Design review of a minibinder against antibiotic biosynthesis monooxygenase

The target was an antibiotic biosynthesis monooxygenase from Pseudomonadota, possibly one domain of the protein.

Target sequence: MDEENFLKAWQDDAHFMKQQPGFISTQLHRAVGESPTYLNYAVWDTMADFRAAFSHPEFRAKLSAYPTSAVASPHLFQKVAVPGICVA

Starting binder sequence: MVIIVDITRVGDKLRAEIYYYDENGREVRSETRTFDSVEEIEEYVREEMRRRGYRKEFILQFYADGDTPFGPDGENGDENAPANFIAIIRLR

All structures and outcomes here are computed predictions, and none was tested in the laboratory.

(1) The binder swaps K56→N, F70→L, A83→Y and N84→E were together predicted to be very harmful. In the parent, the starting design, K56 hydrogen-bonded to the backbone of target S64, and F70 lay against target F54. On binder strand 5, A83 sat beside target M47 and N84 hydrogen-bonded to target Y41. The variant could not be placed reliably on the target, so no single swap could be blamed, and the parent was kept.

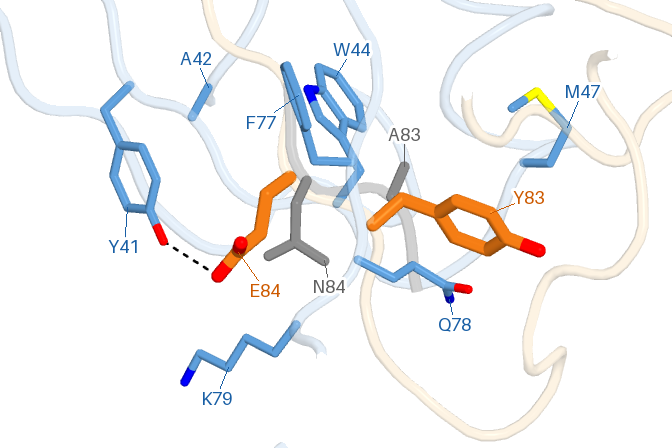
Binder N84→E and A83→Y near target Y41, W44, M47 and F77, with old side chains in gray, new ones in orange and target residues in blue. Each close-up shows one of several predicted models, with close polar atoms joined by dashes; the text goes by what most predictions agree on, which may be fewer bonds.

(2) L91→Q, at the end of binder strand 5, was expected to enhance affinity. Leucine had touched target D2, F6, Y38 and A70. Glutamine kept the F6 contact and the backbone pairing with target P36, gave up the others, and hydrogen-bonded to target T68. Binder E57 also gained hydrogen bonds to target S69 and A70, while binder I89 lost touch with A72. This edge of the site seemed to value a polar partner over extra hydrophobic contact. The variant became the parent.

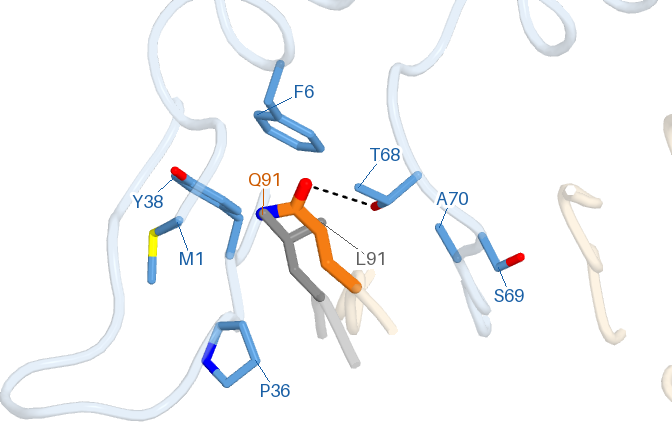
Binder L91→Q among target F6, P36, Y38, T68 and A70.

(3) N24→D, K56→A, P82→T and A83→L were expected to hurt badly as a set. The binder's loop residues N24 and P82 had only grazed the target. K56, however, had hydrogen-bonded to the backbone of target S64 and Y66, which an alanine side chain cannot do. A83 had paired with target W44 while nestling against M47 and F50, where leucine may have been too bulky. With no dependable model of the complex, both explanations remained guesses. The swaps were dropped.

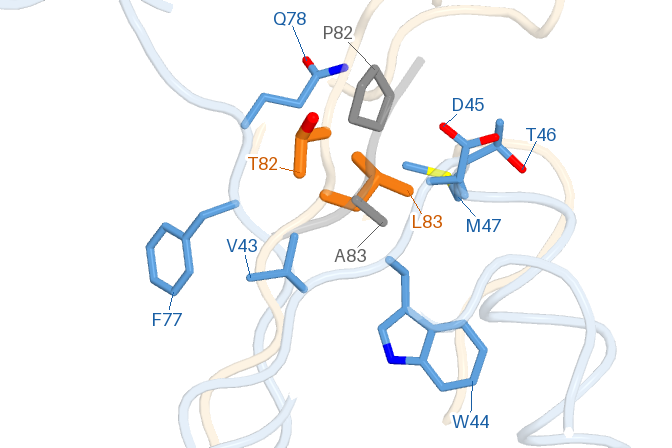
Binder A83→L and P82→T beside target W44, D45, T46 and M47.

(4) Q61→E alone, on binder strand 4, was predicted to be very harmful. Glutamine had rested against target V71 and paired through its backbone with A72, whereas the variant found no convincing binding position. Glutamate has nearly the same shape, so the likely problem was its charge, which is costly to shield from water beside a valine. The parent stayed.

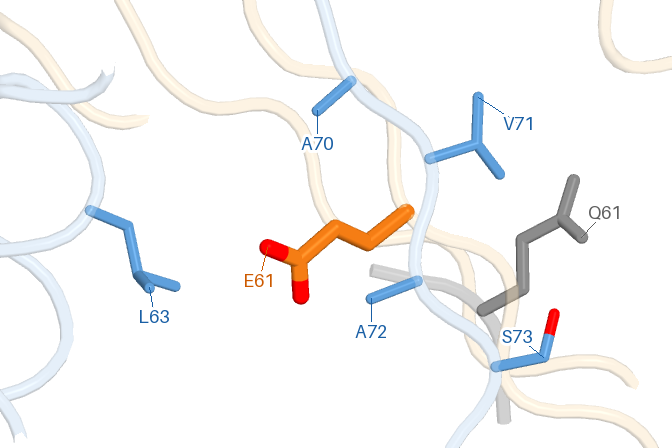
Binder Q61→E near target V71, A72 and S73, with the variant laid onto the earlier design's pose.

(5) I88→V, on binder strand 5, was predicted to be harmless, though no improvement. Both residues made the same backbone pairing with target S73, and the only loss was a contact between binder P69 and target L76. Both are branched at the beta carbon and suit a strand, which was probably what this position needed. The swap was not carried forward.

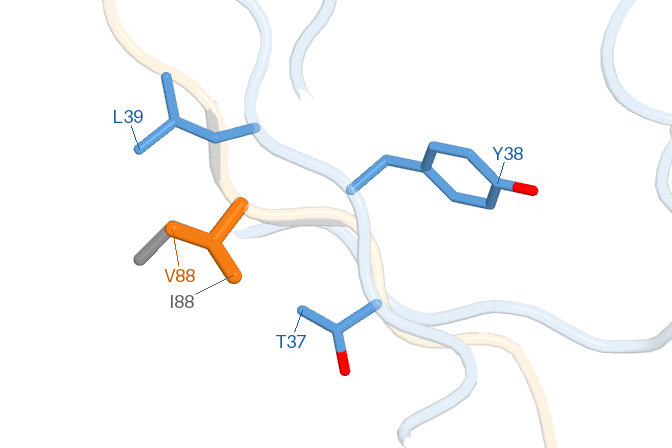
Binder I88→V with target T37, Y38 and L39.

(6) The combination E57→V, Q61→M and N84→Q was expected to help. On binder strand 4, V57 lost the side-chain hydrogen bond to target S69 but kept its backbone bonds to S69 and A70. M61 preserved the contacts with target V71 and A72, offering the valine a nonpolar neighbor. On strand 5, the longer Q84 still hydrogen-bonded to target Y41 and touched F77, and now also reached V43 and K79. Elsewhere, binder D6 gained a salt bridge to target R60, and binder I4 and F70 met target L63 and P74, respectively, as binder V2, Y21 and L60 each gave up contact. The credit could not be divided, and all three swaps entered the parent.

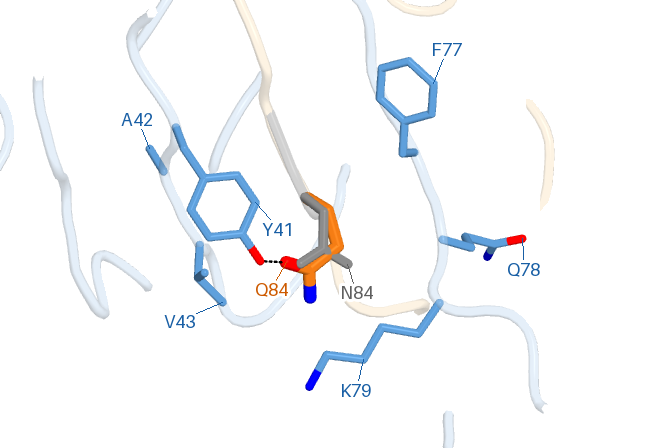
Binder N84→Q beside target Y41, V43, F77 and K79.

(7) E79→D, A87→D and R90→S were together expected to reduce affinity sharply. In the binder loop, D79 kept its backbone bond to target M47 but lost the one to A48. On strand 5, D87 added a hydrogen bond to the backbone of target S73, and S90 added one to target T37. However, binder D6 lost its salt bridge, and binder K56 let go of target S64 and Y66. Putting a charge where alanine had sat against target P74 may also have cost more than the new bonds returned. The parent was retained.

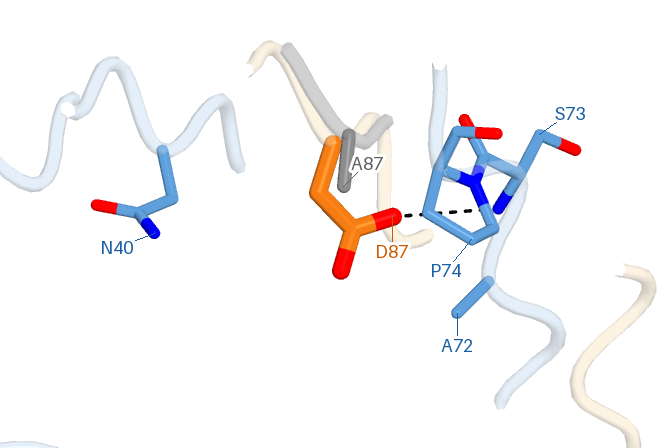
Binder A87→D near target N40, S73 and P74.

(8) K56→N, Q84→E and Q91→L were predicted to do substantial harm. Binder N56 lost lysine's hydrogen bonds to target S64 and Y66 and only brushed T68. E84 formed a salt bridge with target K79 but left V43. L91 regained its broad contact around target F6, Y38 and A70 at the price of the T68 hydrogen bond, reversing the helpful swap of variant 2. The salt bridge from binder D6 also disappeared. The new contacts apparently could not offset these losses, and the variant was set aside.

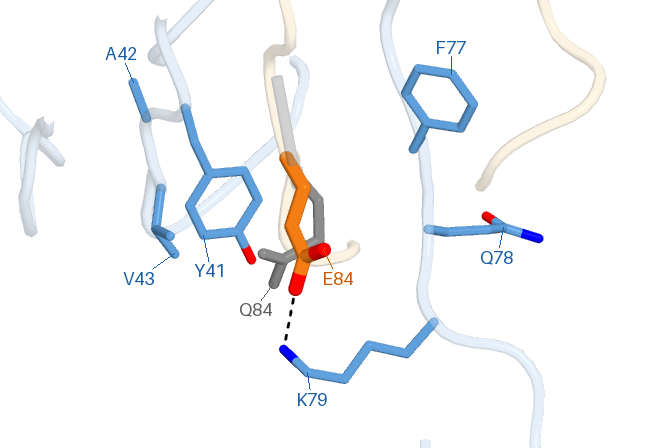
Binder Q84→E with target Y41, V43, F77 and K79.

(9) With I4→F, N76→M and N80→R, the variant was expected to lose a great deal of affinity. On binder strand 1, I4 had lain against target R60 and L63, where a rigid ring might not fit. The binder's loop residues N76 and N80 had little or no contact with the target, although asparagine often helps a loop turn. The modelled complex was too uncertain to tell crowding from a distorted loop. The parent was unchanged.

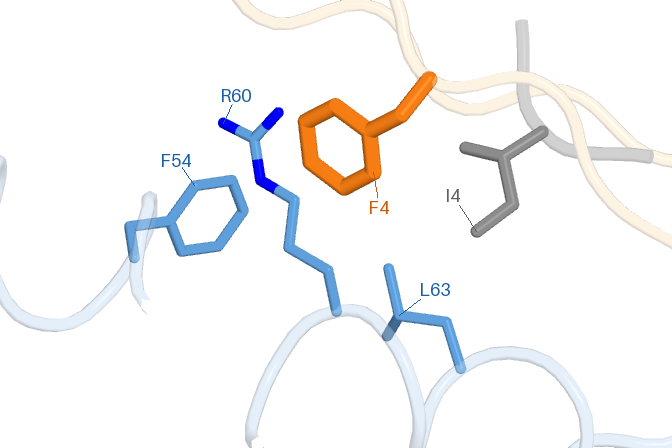
Binder I4→F facing target F54, R60 and L63.

(10) V2→I, A81→H and A87→S were predicted to be very harmful in combination. Binder I2 touched target S64 just as valine had. In the loop, H81 lost alanine's backbone bond to target M47 and merely skimmed the surface. S87 still paired with target N40 but no longer touched P74, and binder F70 lost contact with target F50, P74 and H75. The damage suggested that small nonpolar residues at 81 and 87 helped seat this region, though neither was tested alone. None of the swaps was kept.

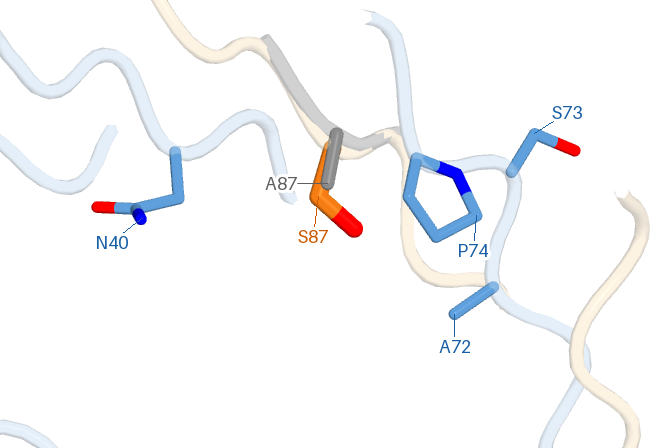
Binder A87→S near target N40, S73 and P74.

(11) M61→I was expected to reduce affinity. Binder I61 made the same contacts with target V71 and A72 as methionine, so local contacts did not explain the result. Farther away, binder I4 left target R60 and L63 and binder D6 lost its salt bridge, while binder V2, Y21 and E42 picked up contacts. The branched side chain may have nudged the binder into a poorer position. Alongside variant 4, this suggested that position 61 preferred a flexible, uncharged residue. Methionine stayed.

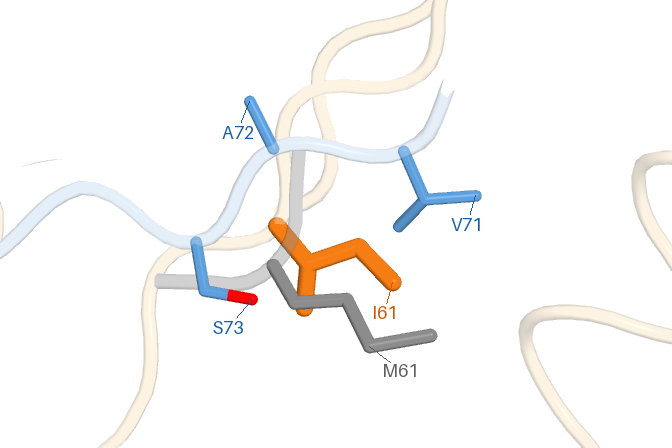
Binder M61→I beside target V71, A72 and S73.

(12) K56→Y, I88→V and I89→A were expected to hurt severely, and the variant had no trustworthy placement on the target. Tyrosine removed the binder amino group that had bonded to the backbone of target S64 and Y66. Alanine removed most of the side chain with which binder I89 had met target F6. Since I88→V had been harmless in an earlier parent, the other two swaps were the likelier causes. The parent was kept.

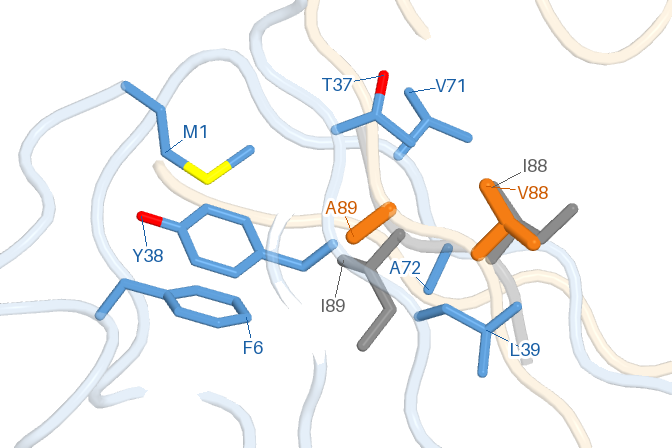
Binder I89→A and I88→V near target F6, Y38, L39 and V71.

(13) I59→Q, L60→I, F85→H and Q91→M were jointly predicted to be very harmful. On binder strand 4, I59 had paired with target A70 and A72 and leaned on V71, while L60 made only glancing contact. On strand 5, F85 had filled a hydrophobic pocket formed by target A42, F50, F54, P74 and L76, and Q91 had hydrogen-bonded to T68. The more polar histidine seemed a poor match for that pocket, but the model gave no reliable complex in which to check. The swaps were discarded.

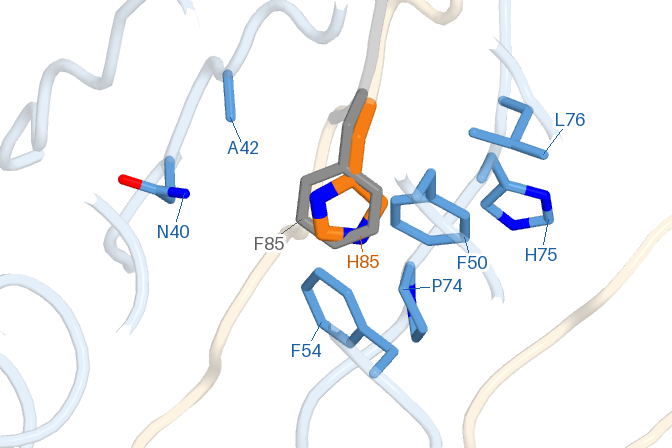
Binder F85→H among target A42, F50, F54, P74 and L76.

(14) F58→I, L60→I, Q84→Y and Q91→N were together expected to enhance affinity. On binder strand 4, I58 kept its contact with target L63 but gave up Y66 and A70, and I60 settled against target P74 where leucine had been loose. On strand 5, Y84 lost the hydrogen bond to target Y41 but spread across V43, F77, Q78 and K79. N91 kept target F6 and P36 without bonding to T68, so that side-chain bond was evidently dispensable. Binder I4 also left target R60. Isoleucine's preference for strands and tyrosine's broad ring may both have contributed, but neither was isolated. This variant became the parent.

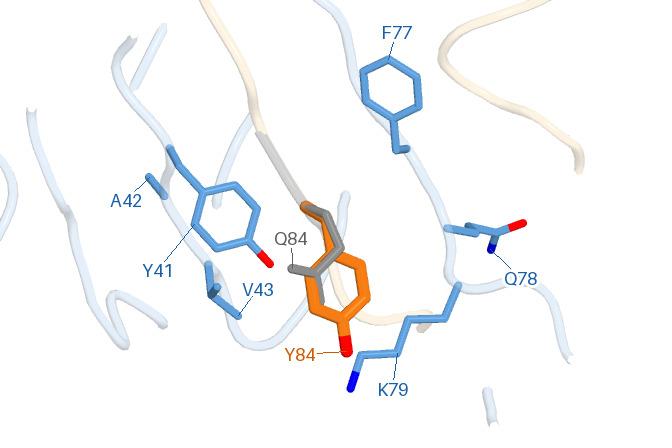
Binder Q84→Y beside target V43, F77, Q78 and K79.

(15) Y63→E, in the loop after binder strand 4, was predicted to be harmless but brought no gain. Tyrosine had touched target S73 and H75, and glutamate kept only H75, while the backbone of binder P69 gained a hydrogen bond to target R51. Unlike position 61, this spot tolerated a charge, perhaps because it was more open to water. The parent kept its tyrosine.

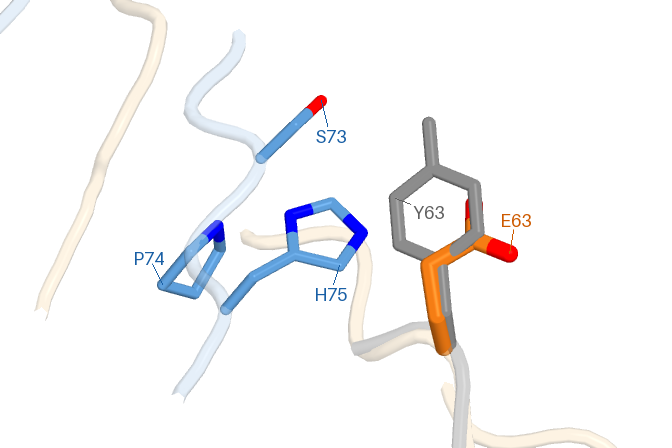
Binder Y63→E with target S73, P74 and H75.

(16) R90→L, on binder strand 5, was expected to hurt. Leucine preserved the backbone pairing with target V71 and added a contact with P36, and binder R92 came to touch V71. These gains did not explain the decline. Arginine may simply have suited a partly exposed position better, and it was retained.

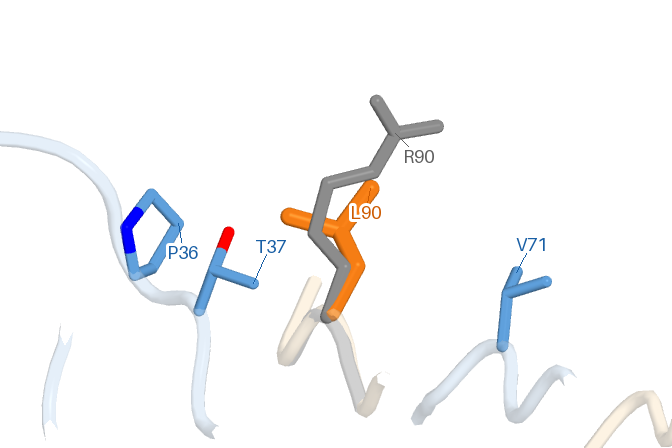
Binder R90→L near target P36, T37 and V71.

The best design was variant 14, predicted to bind far better than the start, with a confidently modelled interface. Relative to the start it carried E57→V, F58→I, L60→I, Q61→M, N84→Y and L91→N.

Final binder sequence: MVIIVDITRVGDKLRAEIYYYDENGREVRSETRTFDSVEEIEEYVREEMRRRGYRKVIIIMFYADGDTPFGPDGENGDENAPAYFIAIIRNR

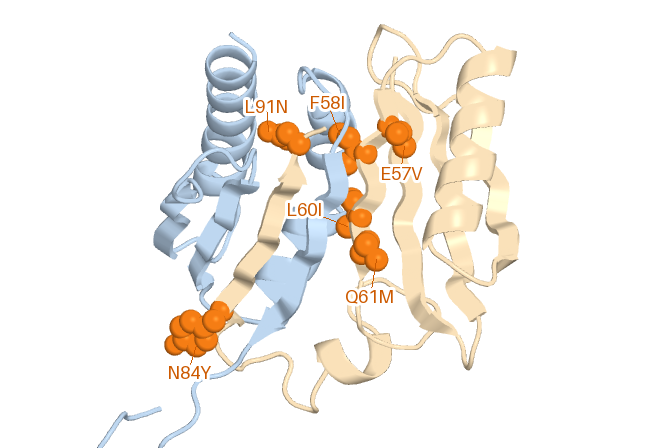
The final complex, with the target in pale blue, the binder in pale orange and side chains that differ from the start as orange spheres.

The predictions favored a binder that extended the target's sheet through backbone pairing. Binder strand 5 ran between target residues 36–44 and 69–77, and strand 4 paired with target A70 and A72. Hydrophobic side chains filled in around this frame: binder F85, F62 and F70 around target F54 and P74, I86 against target L39, Y41 and F77, I4 and I58 at target L63, and I89 at target F6. Binder K56 and D6 supplied polar anchors to the backbone of target S64 and Y66 and to target R60, respectively.

Single swaps favored a flexible, uncharged residue at binder position 61, arginine over leucine at 90, and a polar amide over leucine at 91, while 63 and 88 tolerated the changes tried. Grouped swaps gave weaker support to beta-branched residues at 57, 58 and 60, glutamine or tyrosine at 84, lysine at 56, and alanine at 81, 83 and 87. The clearest things to avoid were glutamate or isoleucine at 61 and leucine at 90. Replacing K56, enlarging those alanines or placing glutamate at 84 always accompanied a large predicted loss, though never as a lone swap. Extra contacts were no guarantee of higher predicted affinity, especially when the existing anchors were lost.